# Side-chain swaps in an antibody Fv against a ferredoxin

The target was a ferredoxin from Oceanidesulfovibrio, or possibly one domain of it.

Target sequence: MSKKRVSFSPGGCKMCEACVSLAPECFEIDQDTGMLMQKIEYVDEDLARELCAYCPEDCIEMEDVVEE

Starting Fv, numbered sequentially along each chain: VH: QVQLVETGGGLVQPGGSLRLSCEASEITFSEYVMTWVRQAPGKGLEWVSLISPDGWTLLSDSLKGRFTVSRDNSKNTMNLEMNSLRAGDTAVYYCARGLGGRFSAFDVWGQGTTVTVSS VL: AIQLTQSPSSLSASVGDRVTITCQATHDKVYILNWYQQKPGKAPKLLIYDITTLHTGVPSRFSGSGFGTTFTFTISSLQPEDIATYFCHQVYNRRNIFGPGTKVEIK

The two are predicted to dock like this:
């Protein structure tokens, strides 16, 4: 499975927690701040596509990883 | 090998309530996203709801407030509680499982249970 | 409104014909696009997921392609057992959306 880079832009996030449910290894709610936190940015392509599809505010974007 | 069986369908009057159940034959039920999809007679597929392994739920916007999805992983079941039913809710209701735990592709489907809302 | 359209709504073709169905999205950020087959009286069956990936056990005569807003499902050589309705399926903005379906019949 190819890897994709996933970026998170917190400004529009509505805290729906979809990304935490889909990818708990990649996202969590910071207990101290109550804010969504991205832990990992390189994920399998199928997971990246689901993260983008399930985010209601387009806060998650995916891009190709260039491997040389 | 993996089977899903829906039960609980029947005839109900407008304004009534009904609870559908989906039972899985597989002990790894707790690892999968589950979904409800309905099909009105002669019509296409309409997504109803999904529920993640850890209980996070989504419902179709038009059904929010009337339907509730839940699961009991110890019994390998998912349920759909339907309230304030109306004629437009008449359909075959399918449960389905996410391929490899995905939220977006459903590879195992039950045979469906029929709900008829009629006065 | 987020919608999918399919064309044609129905078609009739001979055994051995190439059949093509188009699914059109209303926006250009389509990350998830799948195809299901539904035979009369049966539950849907997943054929293709993530635009092009054949699900395990699906015959190689089925294929999917597309990008942007337009996606194509193809049966390279129609068989009698392919009589069914075919649905595309998208996930966008946490909504699962199915196309209206394309009914395929044999002449």
């Amino acid at each position: 499975m190819s890897k994709k880079r996933v970026s998170f832009s917190p400004g529009g996030c509505k805290m729906c927690e979809a990304c935490v449910s889909l990818a708990p290894e990649c996202f969590e709610i910071d207990q101290d701040t109550g804010m969504l936190m991205q832990k990992i940015e390189y994920v399998d392509e199928d997971l990246a596509r689901e993260l983008c599809a399930y985010c209601p505010e387009d806060c998650i974007e995916m891009e190709d990883v260039v491997e040389e | 090998q993996v089977q899903l069986v829906e039960t609980g369908g029947g005839l109900v009057q407008p304004g009534g309530s009904l609870r559908l159940s989906c039972e899985a034959s597989e002990i790894t039920f707790s690892e999968y996203v589950m979904t409800w999809v309905r099909q009105a007679p002669g019509k296409g597929l309409e997504w109803v709801s999904l529920i993640s392994p850890d209980g996070w739920t989504l419902l179709s916007d038009s059904l929010k407030g009337r339907f509730t999805v839940s699961r009991d992983n110890s019994k390998n079941t998912m349920n759909l509680e339907m309230n304030s039913l109306r004629a437009g809710d008449t359909a075959v209701y399918y449960c389905a499982r996410g391929l490899g735990g995905r939220f977006s592709a459903f590879d195992v489907w039950g045979q469906g249970t029929t709900v008829t809302v009629s006065s | 409104a987020i919608q999918l359209t399919q064309s044609p709504s129905s078609l009739s073709a001979s055994v051995g014909d190439r059949v093509t169905i188009t699914c059109q999205a209303t926006h250009d950020k389509v990350y998830i696009l799948n195809w299901y087959q539904q035979k009369p009286g049966k539950a849907p069956k997943l054929l293709i997921y993530d635009i092009t990936t054949l699900h395990t056990g699906v015959p190689s005569r089925f294929s999917g392609s597309g990008f942007g807003t337009t996606f194509t499902f193809t049966i390279s050589s129609l068989q009698p057992e392919d009589i069914a309705t075919y649905f595309c399926h998208q996930v966008y903005n946490r909504r699962n959306i199915f196309g209206p379906g394309t009914k395929v019949e044999i002449k």

The site centred on helical target residues Ala18, Ser21, Leu22, Asp46, Arg49, Glu50, Ala53 and Tyr54, with loop residues Cys16 and Pro56 nearby. All structures and effects reported here were computed, and none was measured. Each variant was compared with the baseline, the best design up to that point.

## 1. VL Y31R and VL R94L

In CDR-L1, Tyr31 lay against target Arg49, Cys52, Ala53 and Met62. In CDR-L3, Arg94 touched target Tyr54 and Pro56 and hydrogen-bonded to Ala53, backbone to backbone. The variant's predicted affinity was lower than the baseline's. It had no reliable pose, and neither swap could be blamed individually.

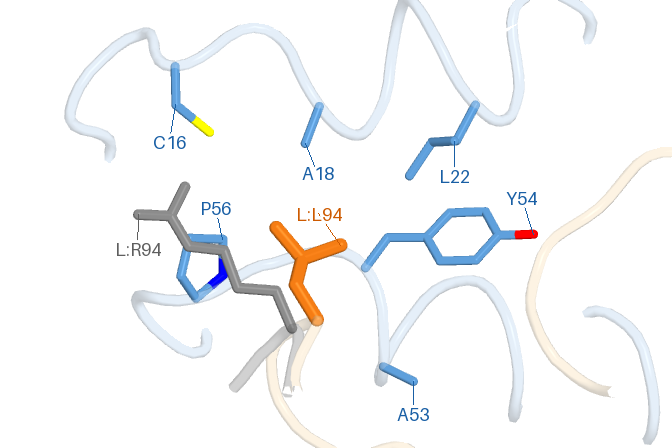
VL R94L near target Ala53, Tyr54 and Pro56, with the old side chain gray, the new one orange and target residues blue. Only one of the repeated predictions is pictured each time, with dashes for its possible hydrogen bonds; the text follows the consensus of the predictions, so the two can differ.

## 2. VH F103I and VL V91I

Phe103 in CDR-H3 rested on target Leu22 and Tyr54, its backbone bonding to Glu50 and Tyr54. VL Val91 touched target Ala53 and Tyr54. Binding-wise, the variant was predicted to be impaired. Its placement was uncertain, but both swaps preserved hydrophobicity, suggesting that shape mattered around Tyr54.

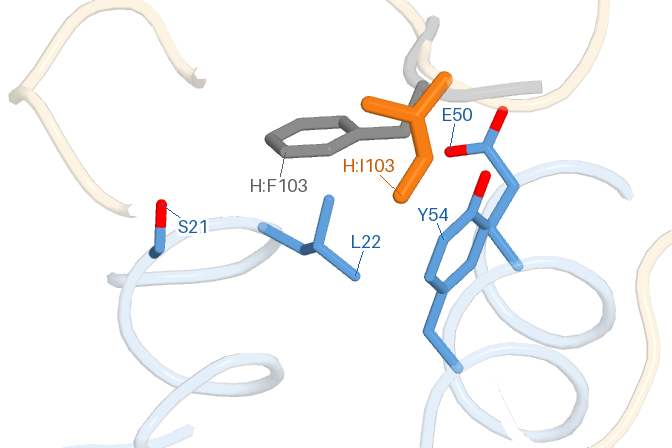
VH F103I with target Ser21, Leu22, Glu50 and Tyr54.

## 3. VH S104D

Ser104 in CDR-H3 hydrogen-bonded to target Glu50 through both backbone and side chain. Computed binding strength fell below the baseline's. No dependable pose emerged; a carboxylate in place of the hydroxyl would probably repel Glu50.

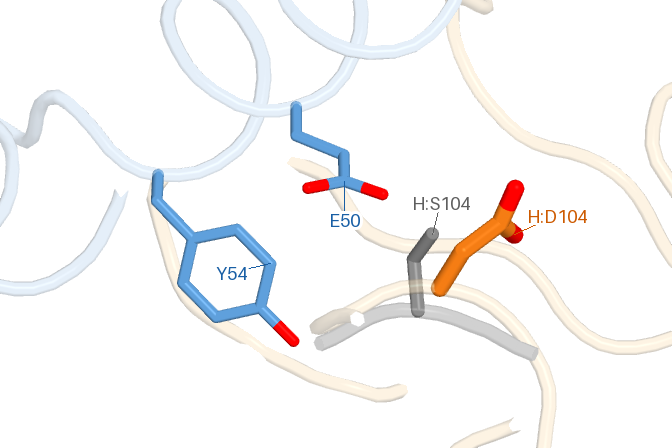
VH S104D with target Glu50 and Tyr54.

## 4. VH G101R and VL N93R

Gly101 in CDR-H3 had no consistent target contact, while VL Asn93 touched target Pro56 and shared a backbone hydrogen bond with Ala53. Introducing the two arginines increased predicted affinity, and this variant became the baseline.

VL Arg93 kept those contacts and added a salt bridge to target Asp58. VH Arg101 grazed target Glu50, and VH Asp54 lost its bond to Ser21. Positive charge plausibly suited this acidic surface, though the swaps were not tested separately.

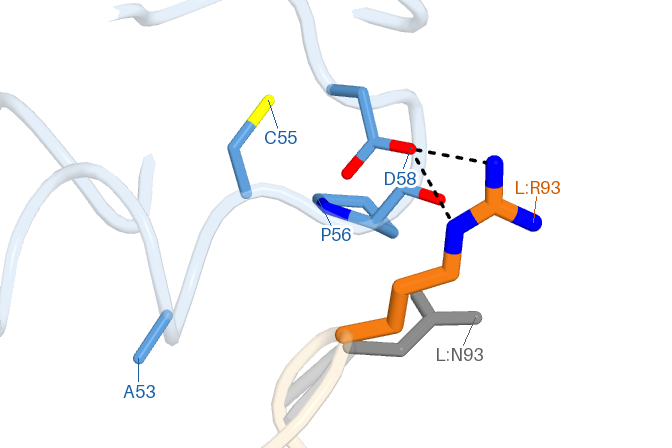
VL N93R with target Ala53, Cys55, Pro56 and Asp58.

## 5. VH L50F and VL N96S

Both positions met target Tyr54, Leu50 in CDR-H2 by packing and Asn96 in CDR-L3 by a hydrogen bond. Binding was modelled for the pair, which hurt it badly. The pose was unresolved. Phenylalanine may have crowded the tyrosine, or serine may have fallen short of it.

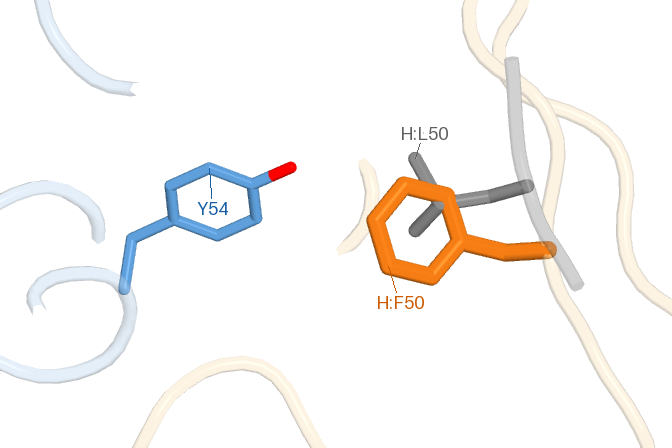
VH L50F with target Tyr54.

## 6. VL Y92F and VL R94K

Tyr92 only brushed target Ala53, while Arg94 bonded to that residue's backbone and lay against Tyr54 and Pro56. With these swaps, the modelled complex seemed about as tightly bound, so the baseline stayed.

VL Phe92 remained peripheral. VL Lys94 kept the packing, reached target Cys16 and moved its backbone bond to Tyr54. Elsewhere, VH Arg102 gained a salt bridge to target Glu50, and VH Ser52 lost its bond to Ser21. These conservative swaps apparently just traded contacts.

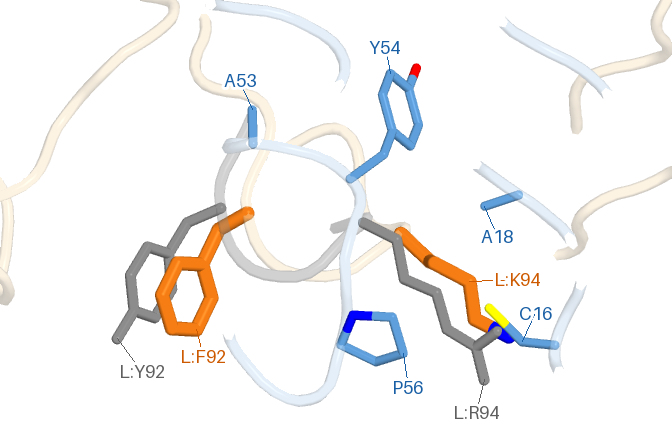
VL R94K and Y92F with target Cys16, Ala53, Tyr54 and Pro56.

## 7. VH S104D and VL N96R

Ser104 hydrogen-bonded to target Glu50, and Asn96 to target Tyr54. Predicted affinity was far lower than the baseline's, with no trustworthy pose. The aspartate had already been unfavorable alone, and a bulky arginine beside Tyr54 may have compounded the problem.

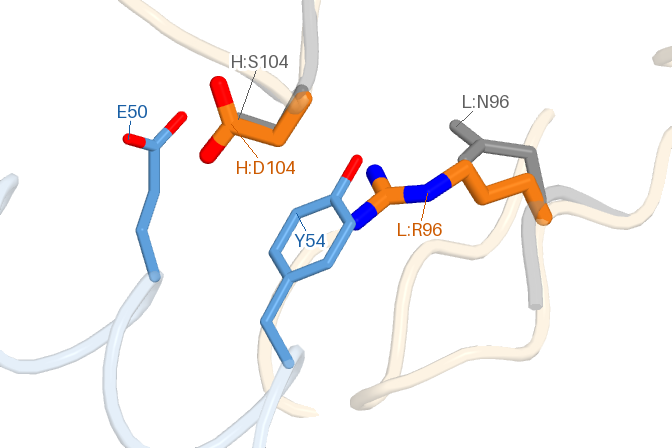
VH S104D and VL N96R laid onto the earlier design's pose, with target Glu50 and Tyr54.

## 8. VL Y31L and VL I32D

Tyr31 covered target Arg49, Cys52, Ala53 and Met62, and neighbouring Ile32 touched Arg49 and Glu50. In binding terms, the variant was predicted to be severely impaired.

VL Leu31 kept a backbone bond to target Arg49 but packed only against Cys52, and VL Asp32 scarcely reached Arg49. VL Arg93 also slipped off target Pro56. Losing the broad ring and placing an acid near Glu50 could both have contributed.

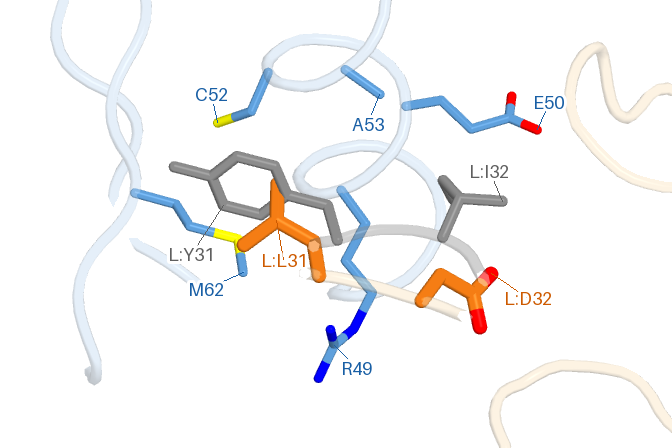
VL Y31L and I32D with target Arg49, Glu50, Cys52, Ala53 and Met62.

## 9. VH W56F and VL N96Q

Trp56 in CDR-H2 hydrogen-bonded to the backbone of target Cys16 and lay over Ala18 and Ser21. Asn96 bonded to target Tyr54. Computed binding strength dropped far below the baseline's, and the Fv could not be placed reliably. Phenylalanine lacks the indole NH donor, and glutamine extends the amide by one carbon; either could have spoiled a hydrogen bond.

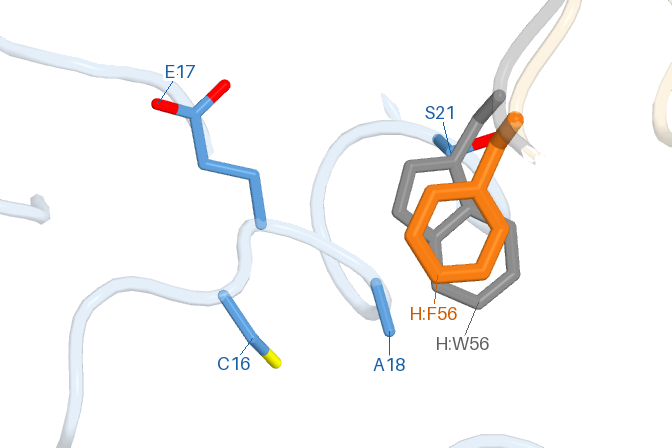
VH W56F with target Cys16, Glu17, Ala18 and Ser21.

## 10. VH G100I

Gly100 in CDR-H3 made no lasting contact with the target. Introducing isoleucine decreased predicted affinity.

Ile100 made none either, but VH Arg102 traded its salt bridge with target Asp46 for one with Glu50, and VH Ser104 packed less against Glu50. A branched residue may have distorted a loop that relied on glycine's flexibility.

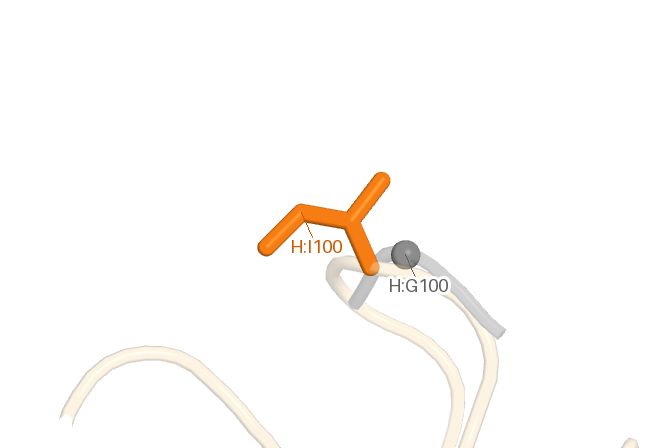
VH G100I, with no target residue close enough to draw.

## 11. VH S52R

Ser52 in CDR-H2 hydrogen-bonded to target Ser21. Modelling indicated that the swap hurt binding greatly. No credible pose was found. Arginine probably did not fit this close contact, despite the target's overall acidity.

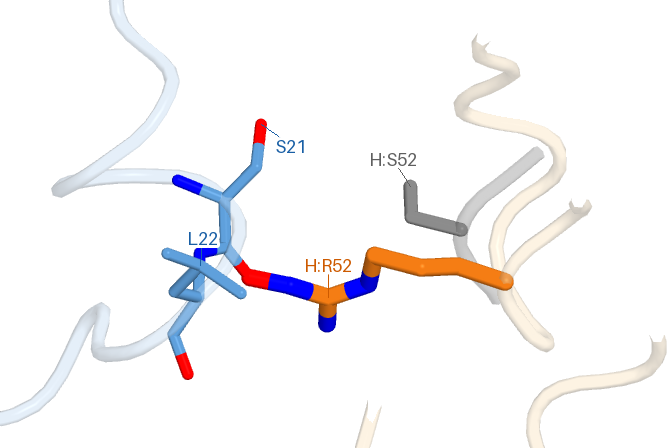
VH S52R with target Ser21 and Leu22.

## 12. VL N96K

Asn96 made a hydrogen bond to target Tyr54. With lysine there, the predicted complex seemed more loosely bound.

Lys96 kept the bond and also packed against the tyrosine, but VH Leu58 lost contact with that ring, and VH Arg102 shifted from target Asp46 to Glu50. The longer side chain may have disturbed its neighbours.

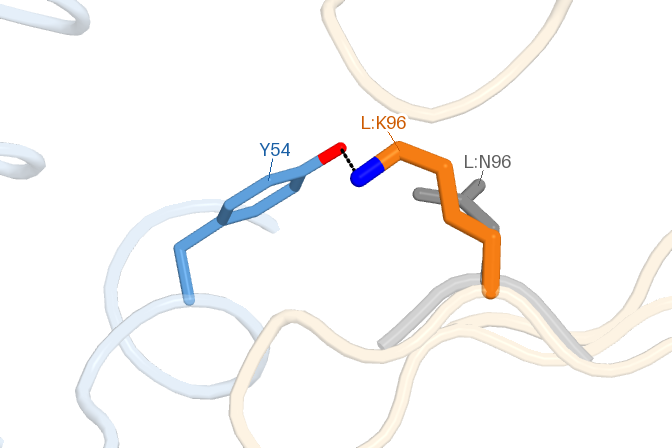
VL N96K with target Tyr54.

## 13. VL N96I

This swap put a nonpolar residue in place of the amide that bonded to target Tyr54. The variant's computed affinity was much lower than the baseline's.

Ile96 hardly touched the tyrosine and could not hydrogen-bond to its hydroxyl. Together with the milder loss for lysine, this suggested a need for a polar partner of the right length.

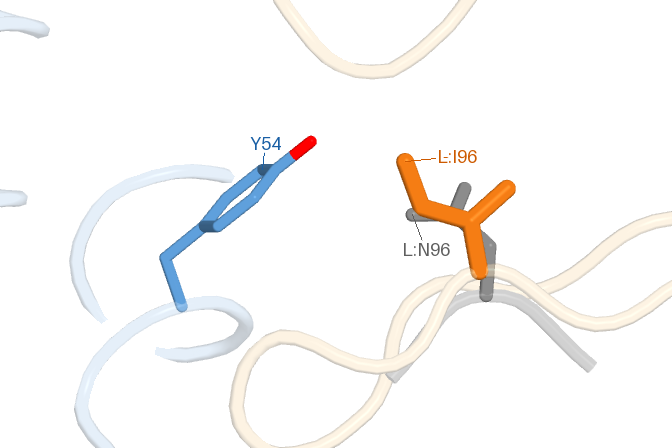
VL N96I with target Tyr54.

## 14. VH A105V

Ala105 in CDR-H3 had no stable target contact. Binding-wise, the variant was predicted to be improved, and it became the baseline.

Val105 only skimmed target Glu50, but VH Arg101 now formed a salt bridge with Glu25 and bonded to the backbone of Leu22. VH Asp54 regained target Ser21, although it had also done so in weaker variants. VH Arg102 lost its bridge to Asp46, and some packing on Glu50 disappeared. Valine probably acted indirectly, by repositioning the loop.

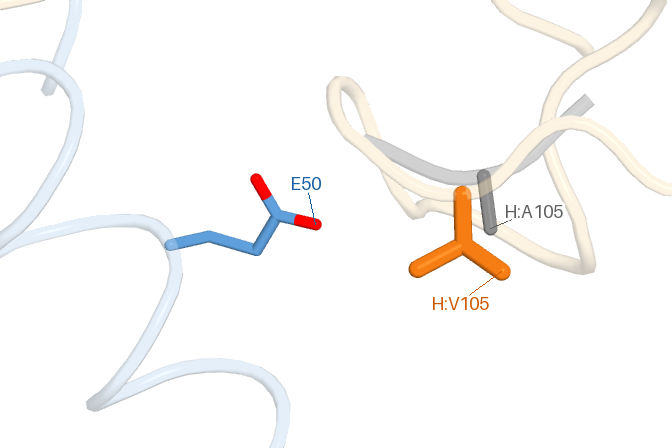
VH A105V with target Glu50.

## 15. VH R102P and VH F103G

Arg102 touched target Asp46 and formed a salt bridge with Glu50, while Phe103 covered Ser21, Leu22 and Tyr54. Predicted binding strength was far below the baseline's, with no convincing pose. The pair removed a charge and an aromatic ring, and probably reshaped the CDR-H3 backbone too.

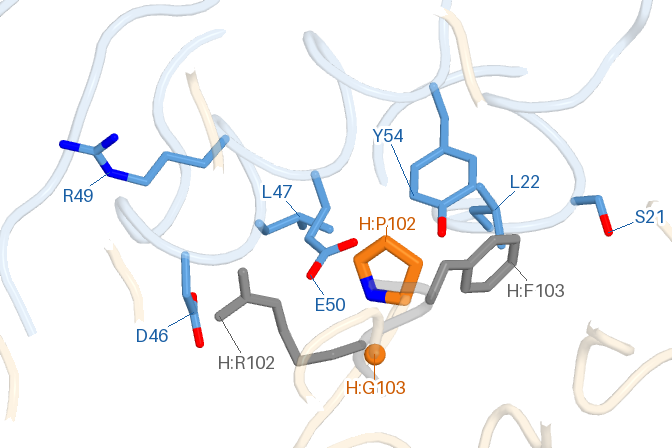
VH R102P and F103G with target Leu22, Asp46, Glu50, Tyr54 and neighbours.

## 16. VH R101K and VL V30T

Arg101 engaged target Glu25, Leu47 and the backbone of Leu22, whereas Val30 in CDR-L1 had no regular contact. Introducing these swaps lowered predicted affinity.

VH Lys101 lost those partners and merely brushed target Glu50. VL Thr30 grazed target Arg49, and VL Lys29 lost a salt bridge to Glu61. Arginine's reach and branched donor group may have mattered beyond its charge, though lysine was not tested alone.

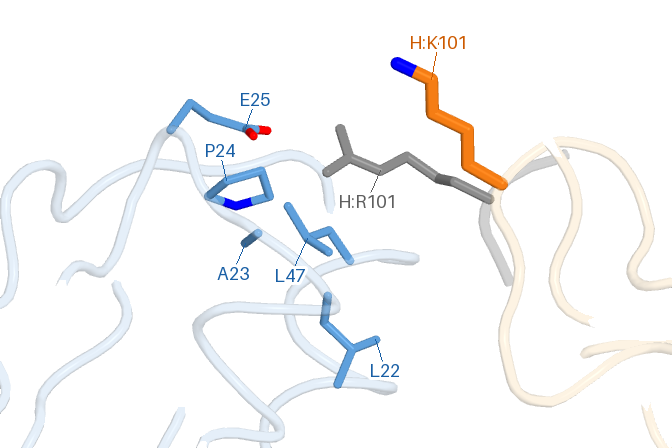
VH R101K with target Leu22, Glu25 and Leu47.

## 17. VH W56D and VL D50Y

Trp56 bonded to target Cys16 and covered Glu17, Ala18 and Ser21. Asp50 in CDR-L2 touched target Arg49. Binding was computed for the pair, which weakened it sharply.

VL Tyr50 packed against target Asp46 and Arg49 and bonded to Glu50. However, VH Asp56 made only faint contact with Ser21, and VH Ser52 and Asp54 lost their bonds to it. The loss of the CDR-H2 contacts probably outweighed the gains.

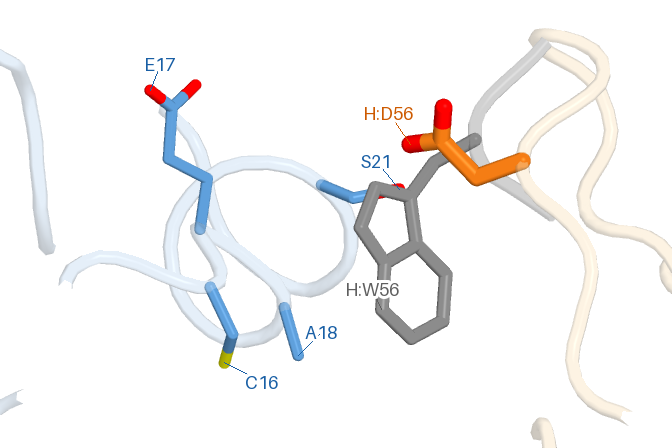
VH W56D with target Cys16, Glu17, Ala18 and Ser21.

## 18. VL Y92H and VL R94N

Tyr92 lightly touched target Ala53 and Asp58, while Arg94 bonded to the Ala53 backbone and rested on Tyr54 and Pro56. With these swaps, the modelled complex seemed more tightly bound, and both were kept.

VL Asn94 preserved the arginine's contacts, and VL His92 barely met target Ala53. VH Ser104 regained packing on Glu50, while a few outlying contacts vanished. The contacts did not clearly explain the gain.

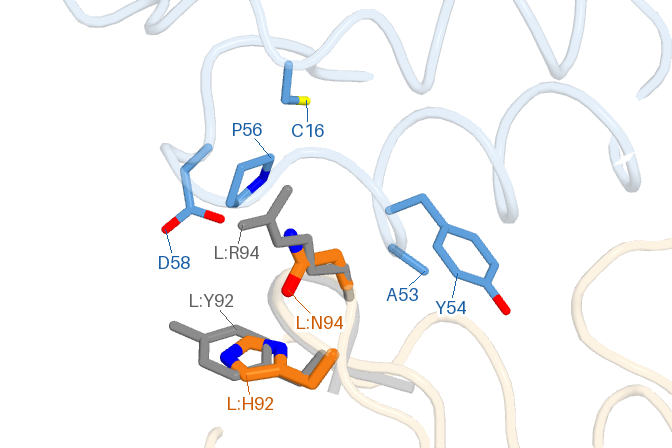
VL R94N and Y92H with target Ala53, Tyr54, Pro56 and Asp58.

## The resulting design and the target's preferences

The best design carried VH G101R and A105V with VL Y92H, N93R and R94N. It had a confidently modelled interface and was predicted to bind far better than the starting Fv.

Final sequence: VH: QVQLVETGGGLVQPGGSLRLSCEASEITFSEYVMTWVRQAPGKGLEWVSLISPDGWTLLSDSLKGRFTVSRDNSKNTMNLEMNSLRAGDTAVYYCARGLGRRFSVFDVWGQGTTVTVSS VL: AIQLTQSPSSLSASVGDRVTITCQATHDKVYILNWYQQKPGKAPKLLIYDITTLHTGVPSRFSGSGFGTTFTFTISSLQPEDIATYFCHQVHRNRNIFGPGTKVEIK

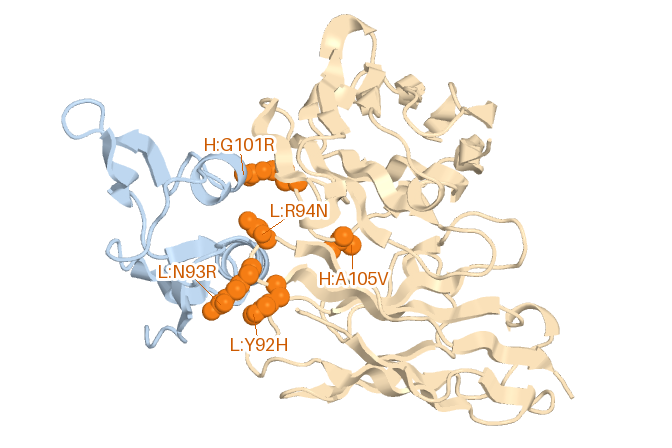
The final complex, with the target pale blue, the binder pale orange and side chains changed from the start as orange spheres.

The predictions favored a close fit around target Tyr54, with packing from VH Phe103, VH Leu58 and VL Val91 and a short polar amide at VL 96. On either side, they favored large aromatics: VH Trp56 over target Cys16 to Ser21, and VL Tyr31 over Arg49, Ala53 and Met62. Evidence for these rings came only from paired swaps.

The target's acids were best met by arginines, with VH 101 reaching Glu25, VH 102 reaching Asp46 and Glu50, and VL 93 reaching Asp58. Serines suited the close hydrogen bonds from VH 52 to target Ser21 and from VH 104 to Glu50. Valine at VH 105 appeared to support the loop, while VL 94 bonded through its backbone and needed no charge.

The predictions argued against an acid facing target Glu50, bulk at VH 52 or VH 100, long or nonpolar side chains at VL 96, and shrinking the aromatic contacts.